# Mutating a nanobody against a molybdate transport regulator

The target is a molybdate transport system regulatory protein from Lachnospiraceae, possibly a single domain of it.

Target sequence: MNYNYKVWLVNDDNVKFFGTGPMNLLKKTNELGSLNKAAQEMNMSYSKAFALIKKCENELSTKLLIRQVGGRDGGGSYITEEAKEFIQKYDDFNRRSNDAIKKIYNEIF

Starting nanobody, numbered sequentially along the chain: QVQLQESGGGLVQAGGSLRLSCAASGSLSDNDFVGWYRQAPGKQREFVAISYKGETQYAGSVKGRFTISRDNAKNTVYLQMNSLEPEDTAVYYCNVVIDDEEYWGQGTQVTVSA

In silico complex, binder last:
């Protein structure tokens, strides 16, 4: 027996704007140099990927992508320093949350 | 549920022009993502153009030749395709994202002959 959980961030209206999906999309974009390639690897359209990132940028009031003109792949995209910092905070939140939940799980079960 | 219907495809000689239209059954606003994709035989569907809040982006292979536009009053998205090349031959698909819901049209064939 084991456990699983999901955590995501919401705005003040309780609307989801960030989670593992947008985080993985940003990480893959930075790795591949292309939001379109990252979207393809995640089996989503470029429109959907771009909409997810724009939603997060609006809620954080900051740019997460730097668009670079070029390429047959729909242009290049890289993440900002602000995006890297936010991803680090979310990763730390996930890790520390998992540690706390693991302790509770081991106490109860 | 939003339905999308493309029109305006056909056969054209290289160097020619076509204008594609995409009629949406629901209301469109500038806060909605609209886009065009294409798929050539045996290839993956590829990004062509998107528009969001007056911002536009194009695939490198079509930039300067294609123009996406929309008329929200008519709930219609357009793709003006100029200086067509045989490599532009594909099925062209209209795409809209409204409130994280993605919608696709059935496609319209564009064939560019040498």

All structures and binding effects here are model predictions, not experimental findings.

## 1. What do Y52K, K53R, Y58H and E102A do to the nanobody?

Result: Computed binding goes down sharply, and the model cannot place the variant reliably. In the starting design, Y52 in CDR2 rests against target K54, and E102 in CDR3 hydrogen-bonds to target S45. Positions 53 and 58 make little or no contact. Alanine cannot form that side-chain bond, and a lysine beside K54 may be repelled.

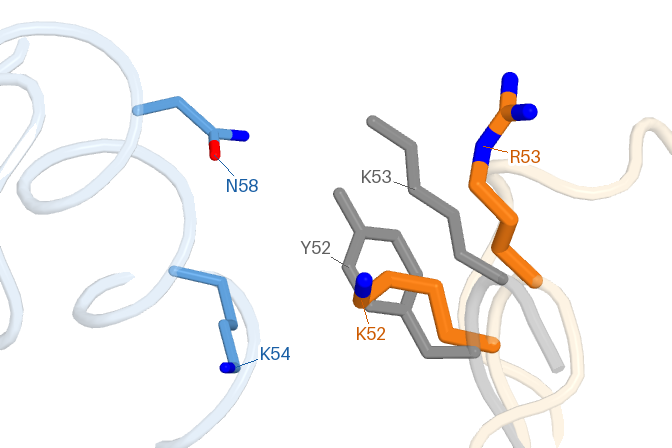
Y52K and K53R near target K54 and N58, overlaid on the earlier pose, with old side chains gray, new ones orange and target residues blue. These views use one predicted model apiece and draw its polar contacts as dashes; a bond that most other predictions lack is treated as absent in the text.

## 2. How do F33H, I50T, Q57H and N95D fare?

Result: Predicted binding is reduced, with no dependable pose. The original F33, I50 and Q57 all lean on target F50, while N95 hydrogen-bonds to target S47. More polar side chains around that aromatic ring may suit it poorly, though no single mutation can be blamed.

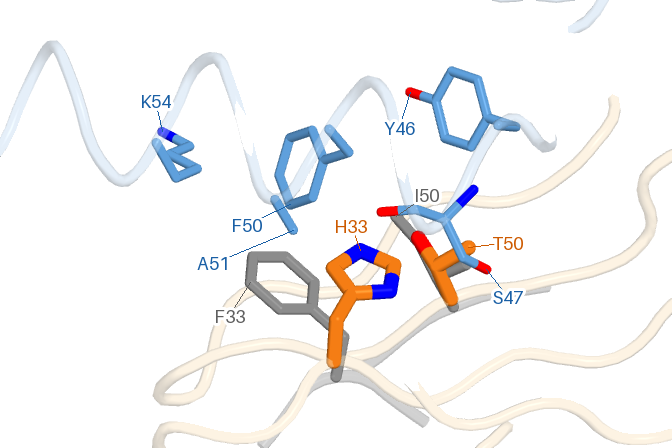
F33H and I50T with target Y46, S47, F50, A51 and K54.

## 3. What happens with V97I?

Result: The mutation is expected to help, and it is carried forward. In CDR3, valine touches only target S47, whereas isoleucine also reaches target K48. The nanobody's I50 gains contact with S47 too. The extra carbon probably fills space against the target helix while keeping valine's branched shape.

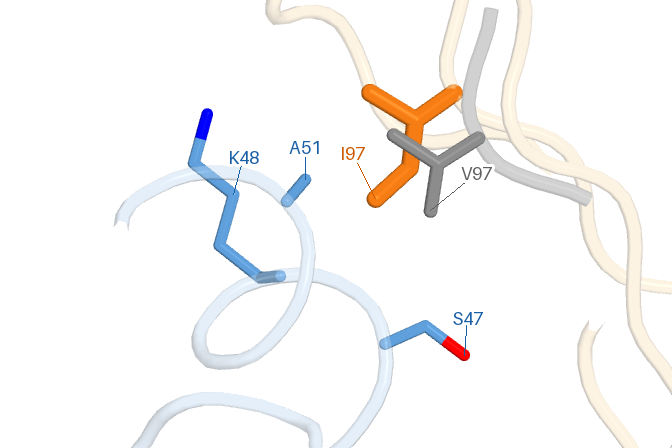
V97I with target S47, K48 and A51.

## 4. What about N31I, F33Y, Q57I and D99N?

Result: This variant comes out behind the V97I design in the prediction. Y33 keeps target F50 and A51 but loses K54. I57 trades a hydrogen bond to target Y46 for packing against Y46 and R67, and framework Y37 stops packing against target S47. Positions 31 and 99 have no lasting contact either way. The lost contacts may outweigh the new ones.

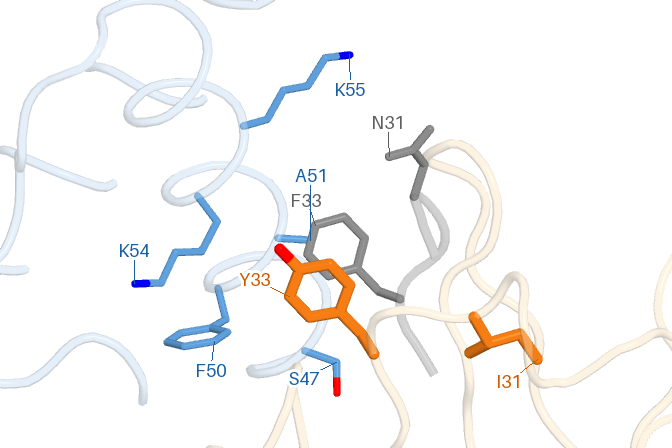
F33Y and N31I with target S47, F50, A51, K54 and K55.

## 5. Where do F33L, I50P, Y52F and N95S lead?

Result: The variant underperforms badly in silico. L33, P50 and F52 all still meet the target. However, F52 lacks the hydroxyl for a hydrogen bond to target N58, and the short S95 only grazes target S47, which asparagine bonded to. Proline may also strain the CDR2 strand.

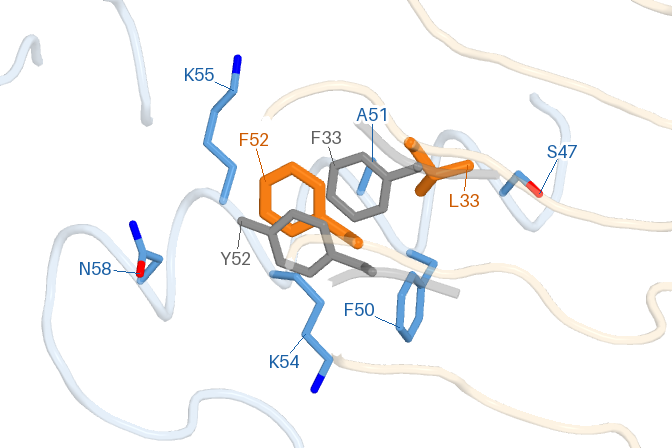
F33L and Y52F with target S47, F50, A51, K54, K55 and N58.

## 6. What is the effect of E55V, I97Y, D100E and E102R?

Result: Predicted binding is greatly reduced, and the pose is uncertain. In the best design so far, E55 and D100 form salt bridges with target K54 and K55. Removing the charge at 55 and reversing it at 102 probably suits this lysine-rich helix poorly. Tyrosine may also crowd the space that I97 fills.

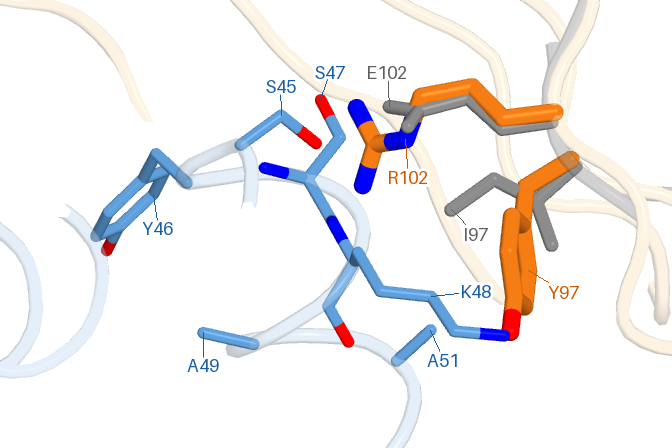
I97Y and E102R, overlaid on the earlier pose, with target S45 through A49 and A51.

## 7. How does the nanobody respond to I50V, K53R, N95R and I97M?

Result: Computed binding drops steeply, with no reliable placement. I50, N95 and I97 all converge on target S47, so this variant remodels that small serine's surroundings at once. Arginine at 95 may be too long to fit there.

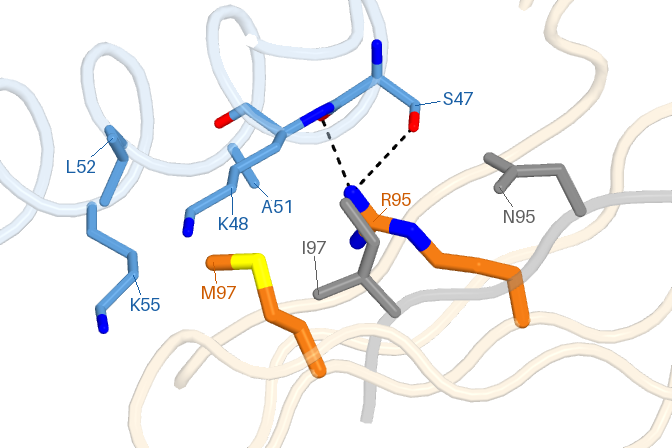
I97M and N95R with target S47, K48, A51, L52 and K55.

## 8. What do K53R, I97L, D100S and E102D change?

Result: Together they are expected to hurt. L97 still touches target S47 and K48, and D102 still bonds to target S45. S100, though, loses both the salt bridge to target K55 and the backbone hydrogen bond to K48, while R53 makes no lasting contact. The missing charge is a plausible cause, alongside lost packing of Y37 and I50 against target S47.

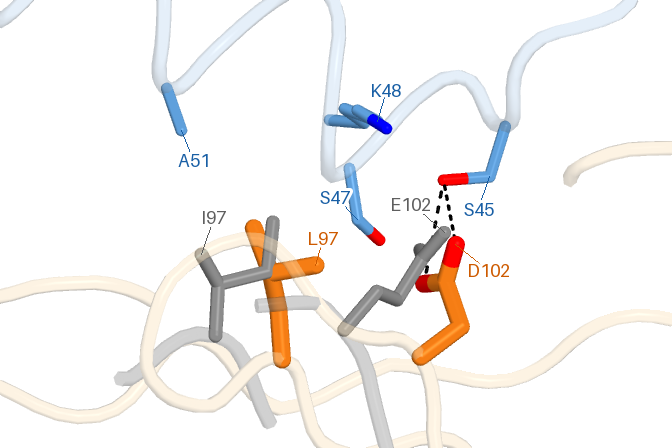
I97L and E102D with target S45, S47, K48 and A51.

## 9. What does Q57F do?

Result: Computed binding goes down. The new CDR2 ring still meets target F50 but cannot make glutamine's hydrogen bond to target Y46. Two other bonds disappear, from Y37 to the target Y46 backbone and from Y52 to target N58. This suggests that the bulky ring disturbs the fit nearby.

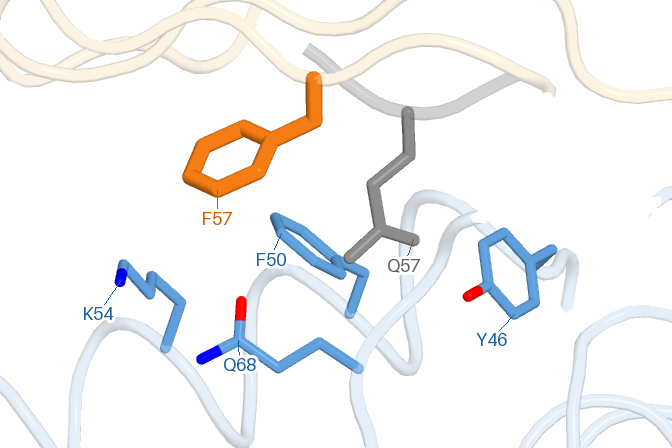
Q57F with target Y46, F50, K54 and Q68.

## 10. How does I50V fare?

Result: It comes out far behind in the prediction. Valine keeps isoleucine's contacts with target S47 and F50 and adds Y46, so the contacts do not explain the drop. The smaller CDR2 side chain may fill the space less snugly.

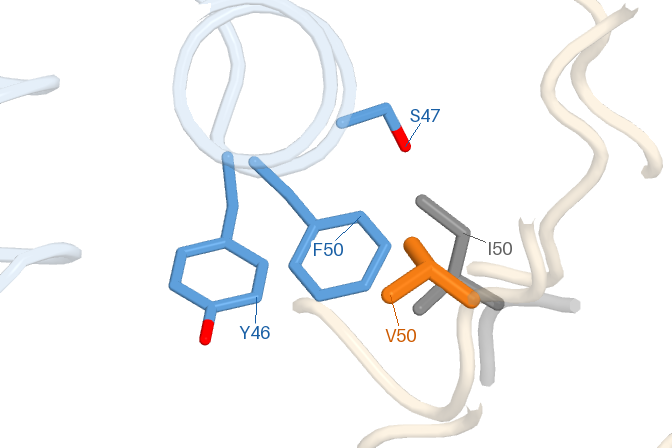
I50V with target Y46, S47 and F50.

## 11. What happens with N31D, T56I, I97V and E101D?

Result: The variant underperforms in silico. Positions 31, 56 and 101 have no lasting contact before or after. Returning to valine at 97 gives up target K48, and I50 slips off target S47. That mirrors variant 3 and fits a preference for isoleucine, although the other mutations may contribute.

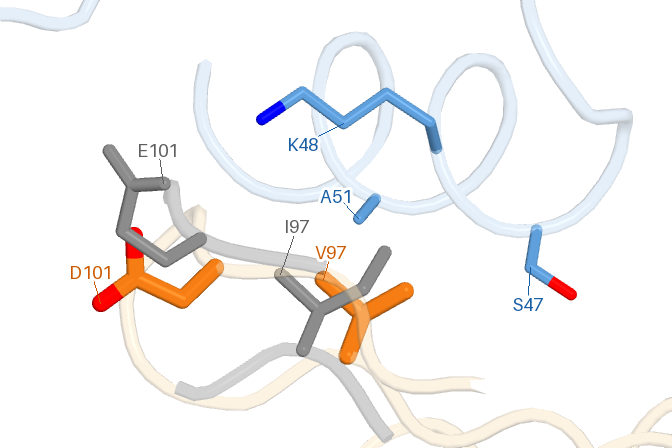
I97V and E101D with target S47, K48 and A51.

## 12. What about T56L?

Result: Predicted binding is reduced. Neither threonine nor leucine holds a contact with the target, but the nanobody's I50 shifts from target S47 to Y46. Any effect is probably indirect, perhaps through the shape of CDR2.

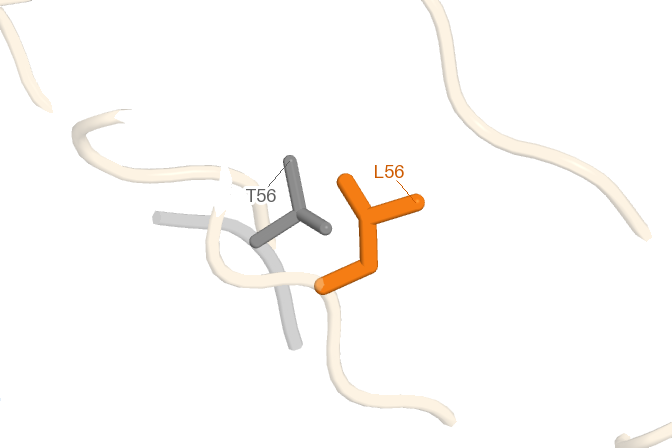
T56L, with no target residue close enough to draw.

## 13. Where do F33L, Y52R, D100G and E102L lead?

Result: They are expected to hurt considerably, and the model settles on no clear pose. The acids that bonded to target K55 and S45 are gone, and arginine replaces the tyrosine lying against target K54. A more positive binder is probably a poor match for this positive surface.

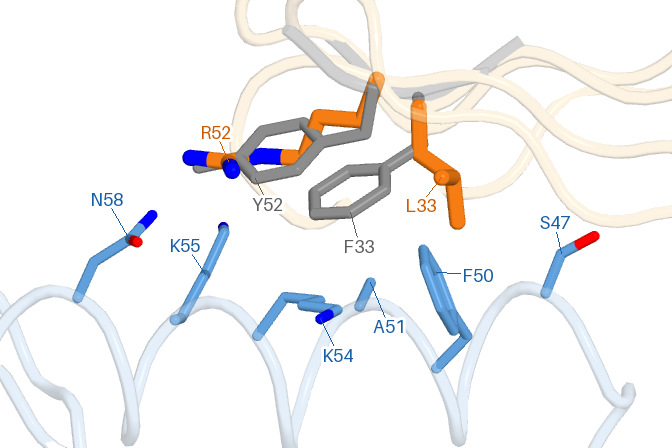
F33L and Y52R, overlaid on the earlier pose, with target S47, F50, A51, K54, K55 and N58.

## 14. What is the effect of F33Y, I50Y, Q57W and N95H?

Result: This variant comes out behind in the prediction, and its pose shifts. Y33 now bonds to target S47, Y50 moves to target A51 and K54, and W57 lands on target V15, K55 and E59. H95 leaves target S47 for F50. Framework Y37 loses its hydrogen bonds to target Y46 and S47, suggesting that the larger rings cannot fit the original arrangement.

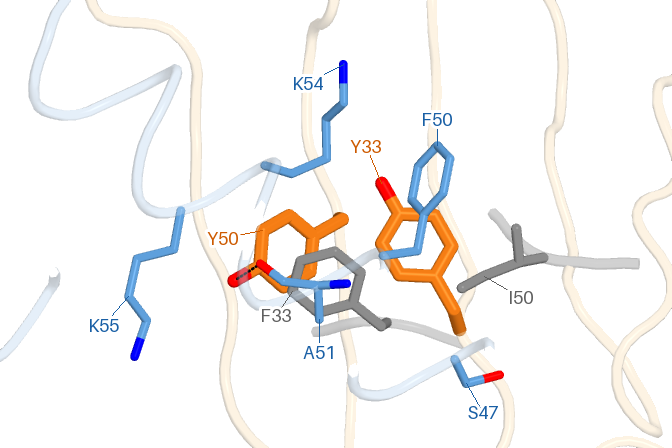
F33Y and I50Y with target S47, F50, A51, K54 and K55.

## 15. What do Y52R, K53L, E55D and D100T change?

Result: Computed binding falls a long way, leaving no trustworthy pose. Threonine cannot replace D100's salt bridge to target K55, and aspartate may be too short to reach target K54 as E55 does. Arginine at 52 again brings positive charge toward that lysine.

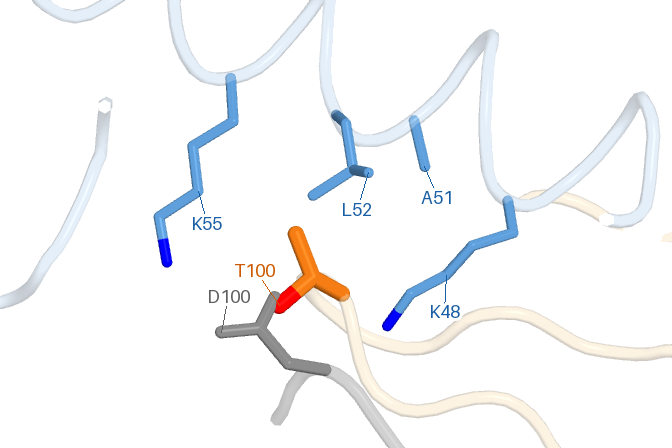
D100T with target K48, A51, L52 and K55.

## 16. How does the nanobody respond to D32L, F33G, Y52S and Q57I?

Result: The variant outperforms the best design so far in silico, and all four mutations are carried forward. In CDR1, L32 has no lasting contact, like the aspartate before it, and G33 only brushes target A51. S52 gives up the hydrogen bond to target N58 but now touches F50 and A51 as well as K54. I57 exchanges the bond to target Y46 for packing against R67, while keeping F50.

The nanobody's K53 also settles against target K54 and N58, and I50 adds target Y46. Removing two large rings may let CDR2 sit closer to the helix. No mutation earns the credit alone, and Q57I also appears in variant 4, which fares worse.

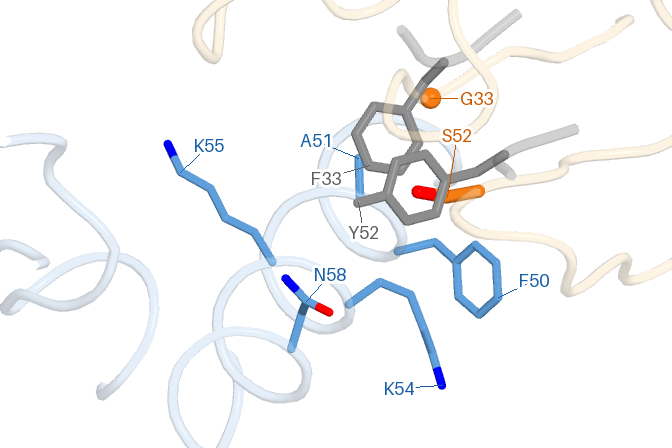
Y52S and F33G with target F50, A51, K54, K55 and N58.

## 17. What happens with G33S, S52I, E55D and E102W?

Result: Predicted binding is much reduced, and the placement is unreliable. In the best design so far, E55 forms salt bridges with target K54 and R67, while E102 bonds to both the backbone and side chain of target S45. Shortening one acid and replacing the other may break those links, and isoleucine may crowd position 52.

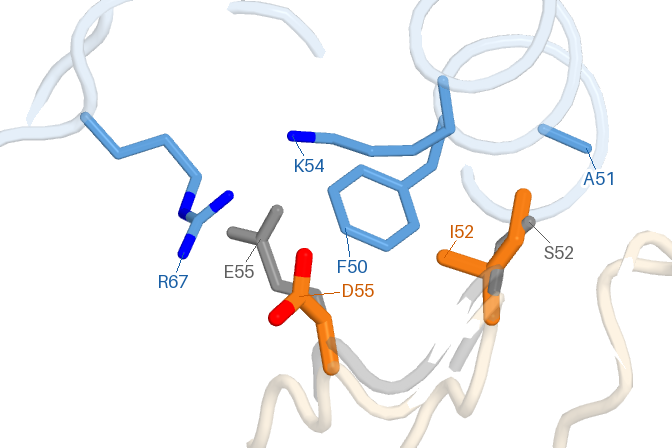
S52I and E55D, overlaid on the earlier pose, with target F50, A51, K54 and R67.

## 18. How do G35Y, S51F, S52G and E55L fare?

Result: The variant underperforms heavily in silico, with no convincing pose. G35 and S51 lie just at the edge of contact with target S47 and F50, so large rings there may clash. G52 loses the serine side chain beside the helix, and L55 cannot form salt bridges.

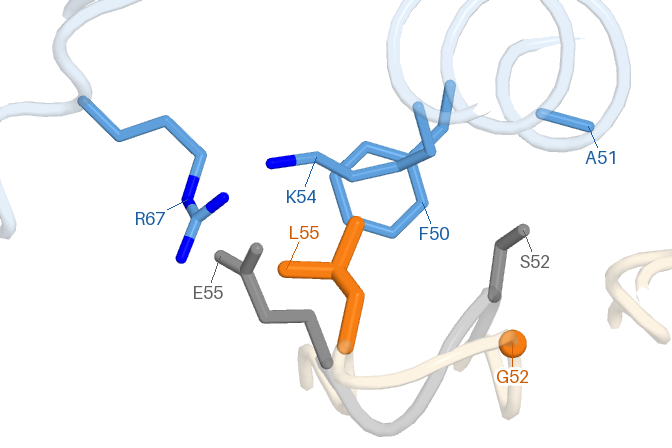
E55L and S52G, overlaid on the earlier pose, with target F50, A51, K54 and R67.

## What this target wants from a binder

The best design overall is variant 16, carrying D32L, F33G, Y52S, Q57I and V97I. Its predicted binding is far better than the starting design's, though the modelled interface is only moderately confident.

Final sequence: QVQLQESGGGLVQAGGSLRLSCAASGSLSDNLGVGWYRQAPGKQREFVAISSKGETIYAGSVKGRFTISRDNAKNTVYLQMNSLEPEDTAVYYCNVIIDDEEYWGQGTQVTVSA

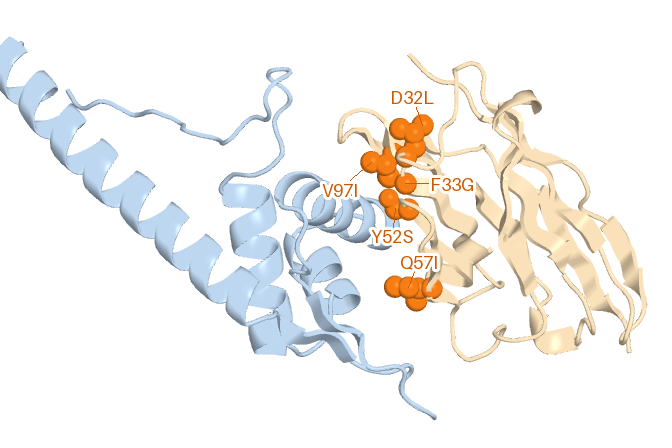
The final complex, with the target pale blue, the binder pale orange and side chains that differ from the start as orange spheres.

The predictions favor a close fit along the target helix from Y46 to N58. Framework Y37 and CDR3's N95 supply hydrogen bonds around target S47, while framework F47 and W104 rest against target Y46 and S45. Isoleucine is favored at binder positions 50 and 97, the choices best supported by single mutations. Small G33 and S52 work as a set with L32 and I57, with S52 and I57 both meeting target F50.

The predictions also favor keeping three acids: E55 for target K54 and R67, despite the like charge of target E57 nearby, D100 for target K55, and E102 for target S45. These were only changed in combinations, so their individual worth is inferred. The changes to avoid, by the same predictions, are valine at 50, leucine at 56, phenylalanine at 57 and, less certainly, extra bulk around target S47 or added positive charge facing the target's lysines.